# Mutating a nanobody against Hsp20

The target was the heat shock protein Hsp20 from Lewinellaceae: MRHHKHRGEGRHHRGPGRRHRGHGRPPHGPRRPKHNVPVNILETETGFEARVFCIGFTKENVKINIVDDMLYISGTRTPVDEYPDFLLQEYPIKSFERWFQLSEKVDQQAVTAAFEDGVLVITAPKVAGAVRPEREITIE

The starting nanobody, numbered sequentially like the target rather than by an antibody scheme, was: QVQLVESGGGLVQAEGSLRLSCLVSGDVSDRYIMGWYRQAPGKQREFVARITFLDSTKYADSVRGRFTISKDNSKKTLYLQMGSLQPEDTAVYYCRLFQGGDYWGQGTQVTVSS

The predicted pose of the binder on its target:
């Protein structure tokens, strides 16, 4: 859902906090729809890496598409009437989808993915001019 | 092989409504994204709305609240209900299916007069 930004009104003040605001976090962390799996994304010197934590899915049941410079990741699971009567269920057995905007630095033709141990690892290399210089690391 | 055929375009007065349809034939995947795009004369084709196989939708800011995308799987048809139409909505509207391959219809003209 897109909410609109209506902060504008002229007013007056202020002069926002300039200092750290240790008070700022809500009592619960950022929310995502309950059927969507968690994702970690990092930037490396040569590209970007996304880790999609989708335990319970198979490689055949996940799909990655690039649409209008967006990365679309989806996984399918058929809801069934016959799955166990859980005493506690914190992980839903449902399909998921996630959308991420791709940076202009990404070489979209070079995006690859691997599925390992319930984690979908997506590698999105940068175009040639965006790669930072390397340095040799001494192994000790 | 997939084919997309749009229909429902035409001439309408400002503040009017139209419903576009896109009939999809051929081998459609279980996991797809369908959408509507439009191109006004002299402008780049732009995104209007999309819907996924999980029924999640997204709209361009310029049409949110006025247009509604929907689908009927039994009829293999994608719809765009367009309300409160304005002259700037005048364009050729294209249906798109993305399922590993990228398929486009030939477009249907929508003209909104003042």
């Amino acid at each position: 859902m897109r909410h609109h930004k209506h902060r504008g009104e002229g007013r007056h003040h202020r002069g926002p906090g300039r200092r750290h605001r240790g008070h700022g976090r809500p009592p619960h962390g950022p929310r995502r729809p309950k059927h969507n799996v968690p994702v970690n994304i990092l930037e490396t010197e040569t590209g970007f890496e996304a880790r999609v934590f989708c335990i319970g899915f198979t490689k055949e049941n996940v799909k990655i598409n690039i649409v209008d410079d967006m990365l679309y990741i989806s996984g399918t699971r058929t809801p069934v009437d016959e799955y166990p009567d859980f005493l506690l269920q914190e992980y839903p057995i449902k399909s998921f989808e996630r959308w991420f905007q791709l940076s202009e630095k990404v070489d979209q033709q070079a995006v690859t993915a691997a599925f390992e141990d319930g984690v979908l690892v997506i590698t999105a290399p940068k175009v040639a001019g965006a790669v930072r210089p390397e340095r040799e690391i001494t192994i000790e | 092989q997939v084919q997309l055929v749009e229909s429902g375009g035409g001439l309408v007065q400002a503040e009017g409504s139209l419903r576009l349809s896109c009939l999809v034939s051929g081998d459609v995947s279980d996991r797809y994204i369908m959408g509507w795009y439009r191109q006004a004369p002299g402008k780049q084709r732009e995104f209007v709305a999309r819907i996924t196989f999980l029924d999640s939708t997204k709209y361009a800011d310029s049409v949110r609240g006025r247009f509604t995308i929907s689908k009927d799987n039994s009829k293999k048809t994608l719809y765009l209900q367009m309300g409160s139409l304005q002259p700037e909505d005048t364009a050729v509207y294209y249906c798109r299916l993305f399922q590993g391959g990228d398929y486009w219809g030939q477009g249907t003209q929508v003209t909104v007069s003042s």

All structures and effects on binding described here came from computational prediction and were not measured.

## 1. T52R + R96G

With T52R + R96G, predicted affinity fell sharply, and the starting design remained the incumbent, the best design so far. In the binder, T52 of CDR2 had touched target Y72 and hydrogen-bonded to target E97, while R96 of CDR3 had formed a salt bridge with target D68. The mutant could not be placed reliably on the target. Glycine cannot form that bridge and arginine may have been too long for position 52, but their effects could not be separated.

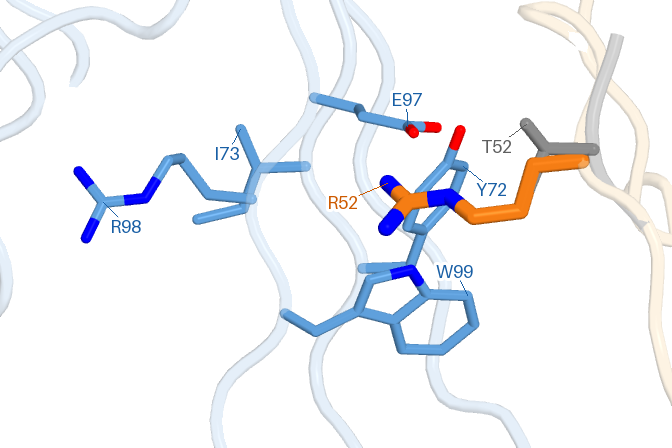
T52R, laid onto the earlier pose near target Y72, E97 and W99, with the old side chain gray, the new one orange and target residues blue. Throughout, dashed lines are the polar contacts of just the one model drawn; the text counts only contacts that most of the models share.

## 2. T52N + G100S

For T52N + G100S, predicted binding went down. Again the pose was uncertain. Asparagine can donate a hydrogen bond, but lacks the branched shape with which threonine met target Y72. Binder G100, in CDR3, had only grazed target N65, so serine might instead have disturbed the loop's conformation.

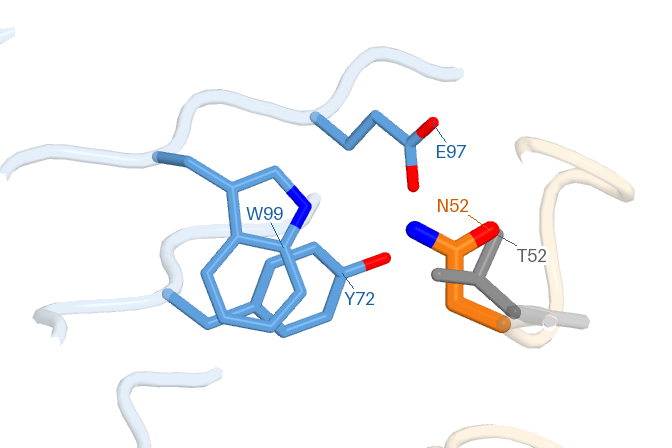
T52N, laid onto the earlier pose beside target Y72, E97 and W99.

## 3. R50W

The predicted affinity of R50W was improved, and this mutant became the incumbent. In CDR2, arginine had rested against target W99, whereas tryptophan lay against target V67 and M70. A large aromatic ring probably suited these nonpolar residues better than a charged side chain did. Nearby, binder S56 picked up target W99 as binder I33 lost it, and binder T52 drew against target E97.

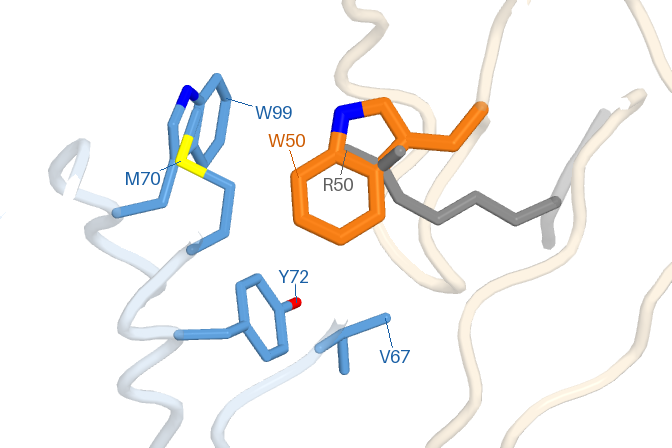
R50W among target V67, M70, Y72 and W99.

## 4. F53M + G100R

Swapping in F53M + G100R gave a much weaker predicted binder. The CDR2 phenylalanine had covered target Y72, S74 and T76, but methionine only brushed T76. In CDR3, arginine found no lasting partner where glycine had skimmed target K63. Losing the flat ring was a plausible cause, although the arginine may have contributed.

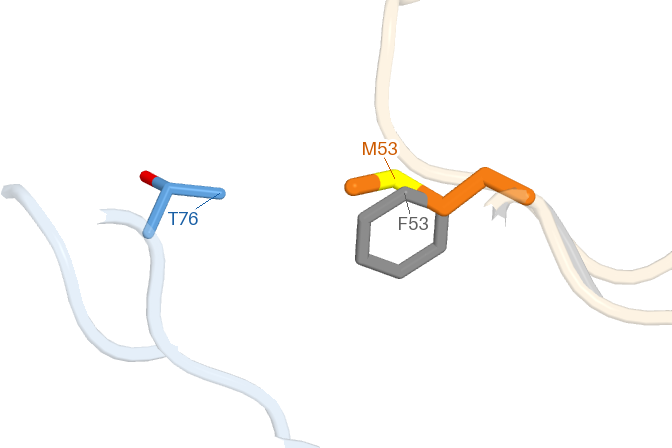
F53M near target T76, with the old binder laid onto the new pose.

## 5. R31W + R96M

Against the target, R31W + R96M was predicted to perform worse than the incumbent. Binder R31, in CDR1, had hydrogen-bonded to the backbone of target N61 and leaned on target K63 and T76. Tryptophan instead met target K63, N65 and Y72 and hydrogen-bonded to target S74. Uncharged methionine gave up the salt bridge to target D68. The pose shifted: binder K58 reached target W99, but binder F53, L54 and S56 each lost contact area. The new contacts apparently did not repay these losses.

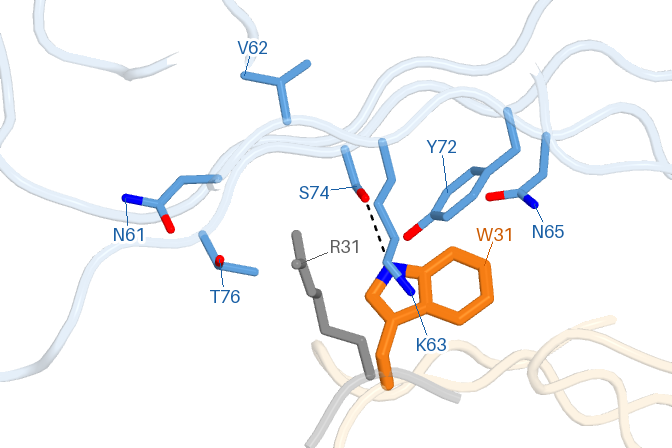
R31W with target N61, K63, N65, Y72, S74 and T76.

## 6. D102E

When the binder took on D102E, the result was essentially no change in predicted binding, and the incumbent stayed. Neither acidic side chain engaged the target consistently from this CDR3 position. Binder W50 lost touch with target V67, and binder L54 with target F96, at no evident cost.

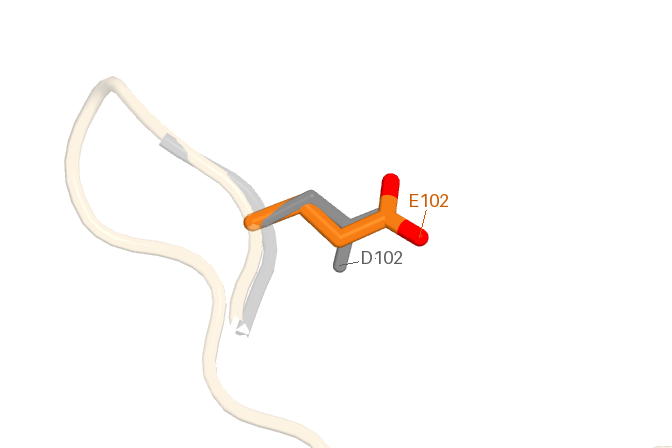
D102E, with the old binder laid onto the new pose and no target residue close enough to draw.

## 7. F98G

With F98G, predicted affinity dropped steeply. The CDR3 phenylalanine had lain against target N65 and V67, and glycine held neither. Binder I33 gained contact with V67, but evidently could not substitute for the ring. This single mutation suggested that bulk at position 98 was important, for covering the target and perhaps for steadying the loop.

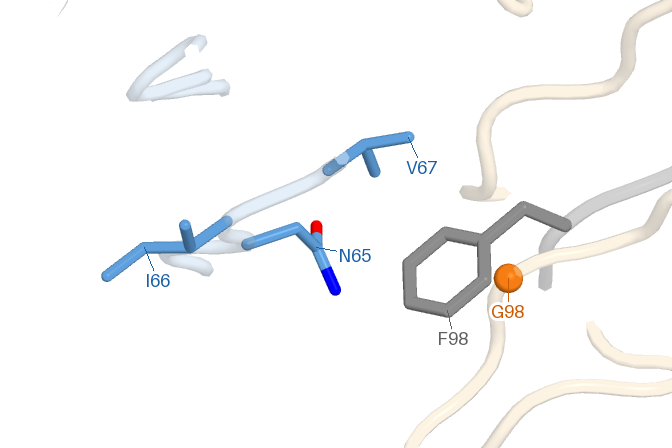
F98G beside target N65, I66 and V67.

## 8. R31N + S56K

For R31N + S56K, modelled binding declined. Asparagine kept contact with target K63 and hydrogen-bonded to target S74, but let go of target N61 and T76. In CDR2, serine had hydrogen-bonded to target E97 and touched target W99. Lysine merely lay alongside E97, forming no salt bridge despite the opposite charges. Binder I33 regained target W99, while binder F53 lost target Y72. Either mutation could have caused the decline.

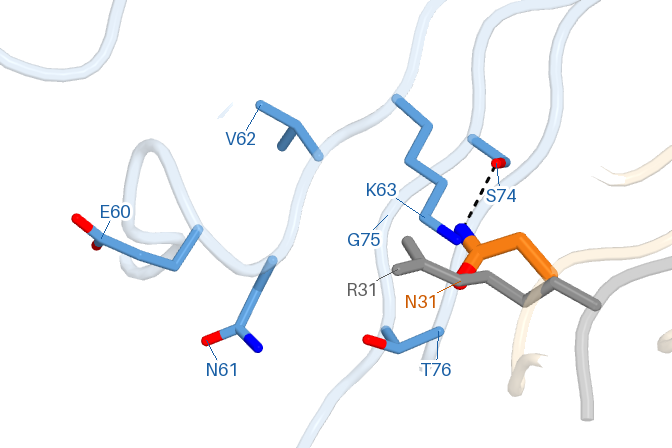
R31N with target N61, K63, S74 and T76.

## 9. R31H + F98W

R31H + F98W fell in the improved class for predicted affinity and became the incumbent. Histidine gave up the bond to target N61 but nestled against target K63, S74, G75 and T76, hydrogen-bonding to S74 and T76. Tryptophan kept target V67 and reached target E134 in place of N65, while binder W50 lost V67.

A compact polar ring plausibly suited the small residues facing position 31, and a larger ring may have covered V67 better. Neither mutation could be credited alone. Nor did a bond to S74 ensure a gain, since mutants 5 and 8 also had one.

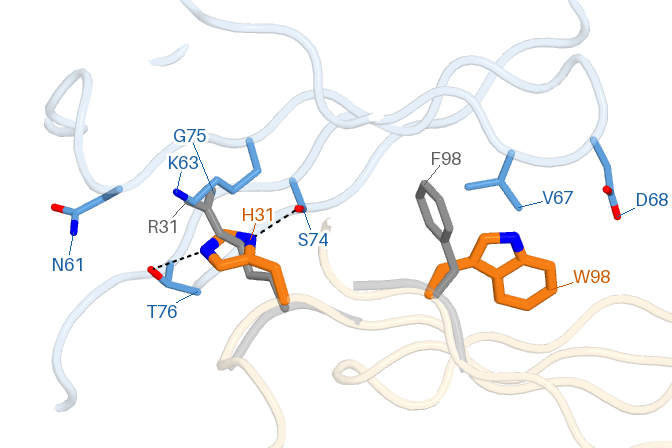
R31H + F98W with target K63, V67, S74, G75 and T76, the old binder laid onto the new pose.

## 10. Q99L

Swapping in Q99L left the binder predicted to bind much like the incumbent, which was retained. Neither glutamine nor leucine had a stable partner at this CDR3 position, so the added hydrophobicity apparently had no target surface to bury.

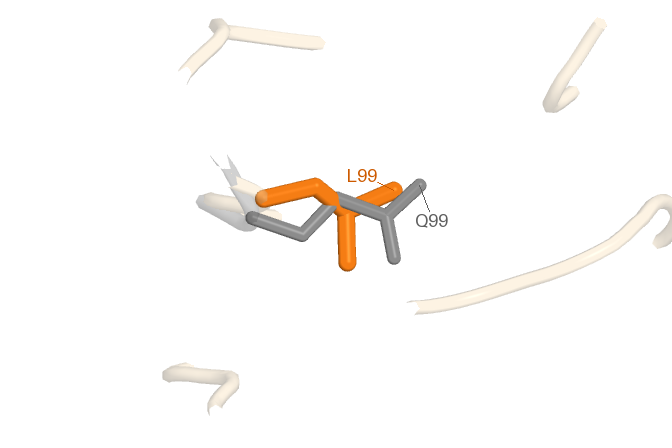
Q99L, with no target residue close enough to draw.

## 11. I33F + W98L

The I33F + W98L mutant was predicted to perform far worse than the incumbent. In CDR1, isoleucine had touched target Y72, and phenylalanine extended to target N65 and V67 as well. Leucine kept V67 but lost target E134. Binder W50 gained V67 and a hydrogen bond to target D68, while binder T52 eased away from target E97.

The added contacts thus brought no net benefit. The result agreed with F98G in suggesting a need for an aromatic ring at position 98, although crowding by F33 was also possible.

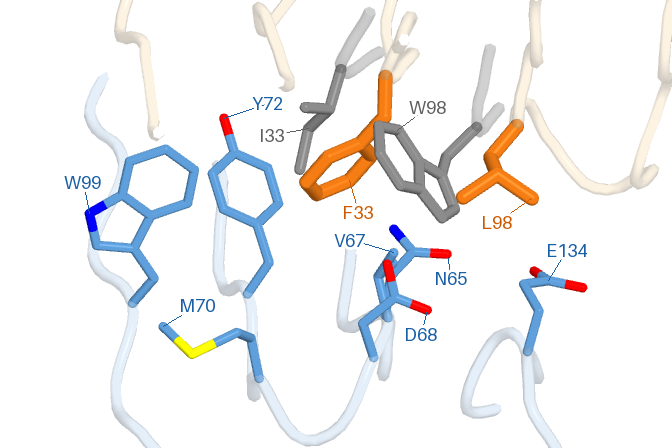
I33F + W98L among target N65, V67, D68, Y72 and E134.

## 12. L54Y + K58G

When the binder took on L54Y + K58G, both in CDR2, the result was a large loss of predicted binding. Leucine had lain along target S95, F96 and E97, and tyrosine missed F96. The pose moved, bringing binder I33 to target M70 but pulling binder F53 off target Y72, S74 and T76. The bulkier tyrosine may have displaced the loop. Position 58 had no persistent contact before or after, but glycine there could have loosened the backbone.

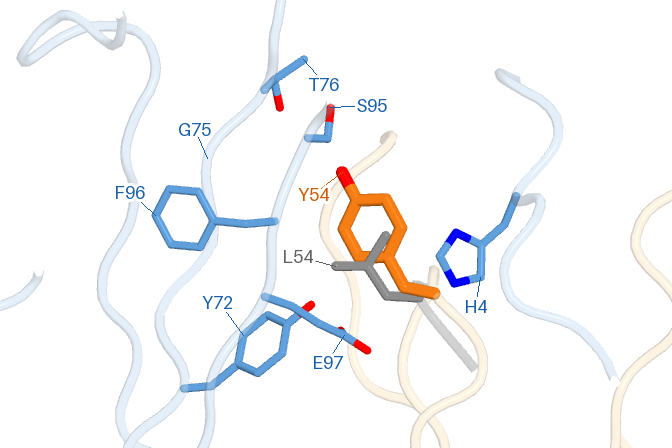
L54Y near target S95, F96 and E97, with the old binder laid onto the new pose.

## 13. D102E

With D102E, now made in the newer incumbent, predicted affinity stayed about level, and the mutation was not kept. Aspartate had just grazed target E134, and glutamate made no regular contact. Binder I33 gained target V67 without evident benefit. Position 102 again appeared peripheral.

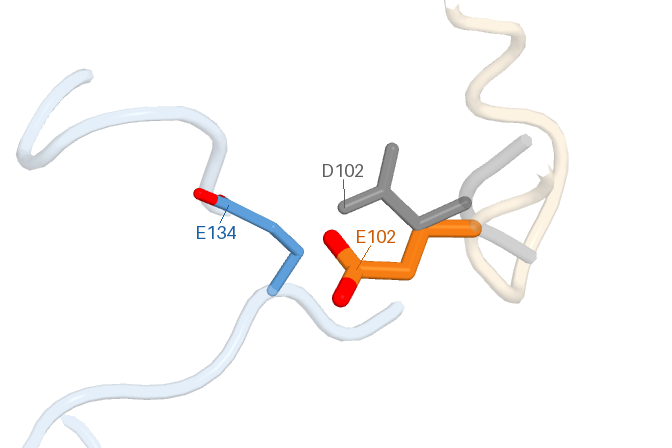
D102E near target E134.

## 14. I33M + G100L

For I33M + G100L, predicted binding went far down. Methionine touched target Y72, as isoleucine had. Leucine lost glycine's faint contacts with target N65 and E136, and binder F53 slipped off target T76. These small changes hardly explained so large a drop. Every replacement of G100 had appeared in a losing mutant, hinting that CDR3 needed glycine's backbone freedom, though none was tested alone.

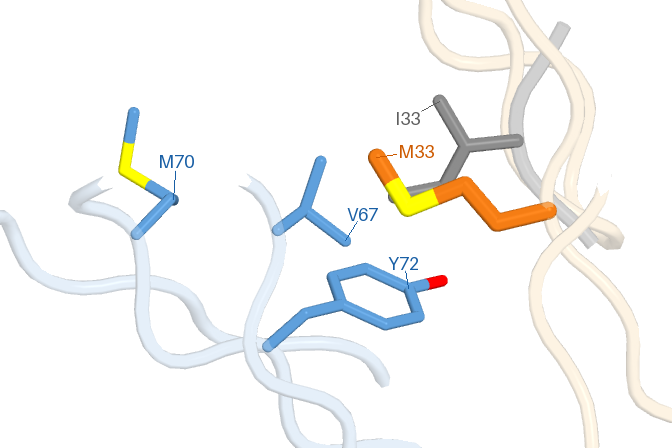
I33M with target V67, M70 and Y72.

## 15. Q99L + G101R

Predicted affinity was improved for Q99L + G101R, which became the incumbent. Neither CDR3 position held the target before or after. In CDR1, binder D30 gained contact with target T76, while binder H31 lost its hydrogen bond to that residue. Since Q99L alone had been neutral in the same background, the gain probably came from G101R or from the pairing. The contacts did not reveal why.

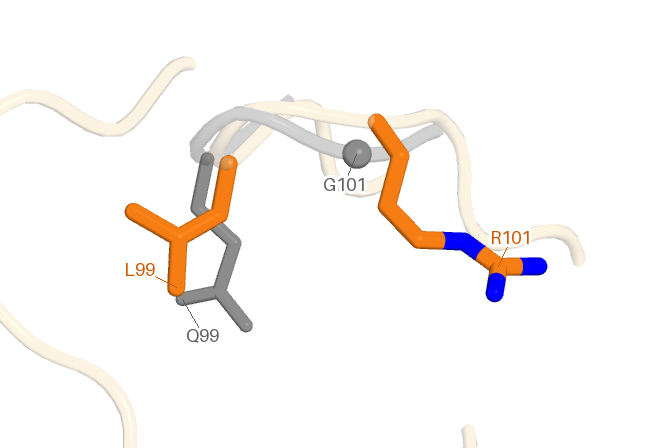
Q99L + G101R, with no target residue close enough to draw.

## 16. D30G + S56E

Swapping in D30G + S56E produced a far weaker predicted binder, with no dependable pose. Glycine removed the side chain that had met target T76. Glutamate replaced the serine that had hydrogen-bonded to target E97 and touched target W99, and may have been repelled by E97. Because lysine had also appeared in a losing mutant, side-chain length might have mattered as well as charge, though neither was tested alone.

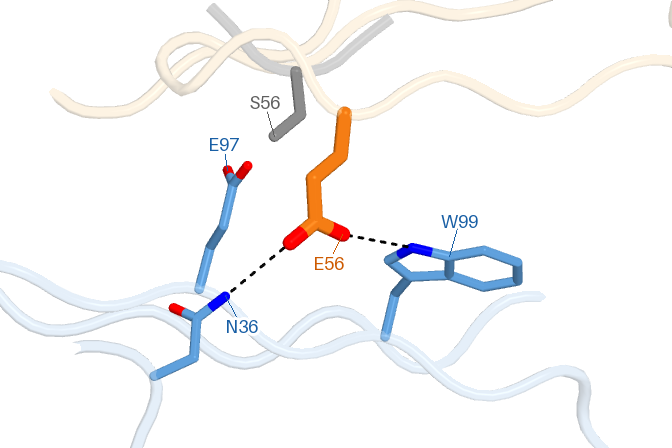
S56E near target N36, E97 and W99.

## What the target wanted

The best design was mutant 15, which carried R31H + R50W + F98W + Q99L + G101R. It had a confidently modelled interface and was predicted to bind far better than the starting design.

Its sequence was: QVQLVESGGGLVQAEGSLRLSCLVSGDVSDHYIMGWYRQAPGKQREFVAWITFLDSTKYADSVRGRFTISKDNSKKTLYLQMGSLQPEDTAVYYCRLWLGRDYWGQGTQVTVSS

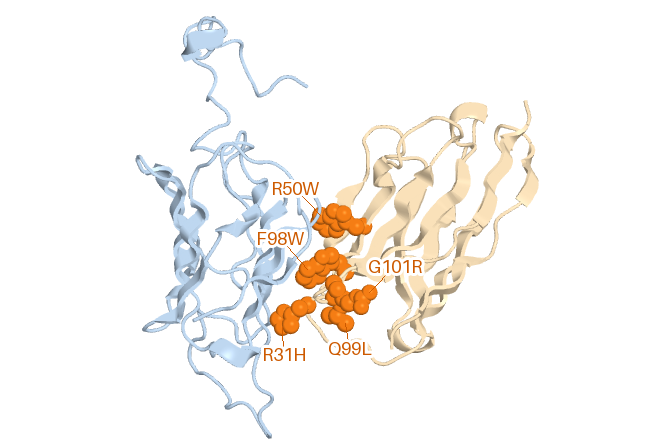
The final complex, with the target pale blue, the binder pale orange and side chains that differ from the start as orange spheres.

The predictions favored aromatic cover for the target's exposed strands. In the final model, binder W50 lay on target M70 and W99, binder W98 on target N65 and V67, and binder F53 on target Y72, S74 and T76. The evidence was most direct at positions 50 and 98, where single mutations were tested. Aliphatic side chains completed the surface, with binder I33 against target Y72 and binder L54 along target S95 to E97.

The favored designs also supplied polar partners. Small hydroxyl side chains, binder T52 and S56, bonded to target E97. Binder R96 and framework Y37 held target D68, and the compact ring of binder H31 bonded to target S74.

The predictions argued against removing the ring at binder position 98. More tentatively, because the mutations came in pairs, they disfavored losing the ring at 53 or the positive charge at 96, placing long charged side chains at 52 or 56, and replacing I33, L54 or G100.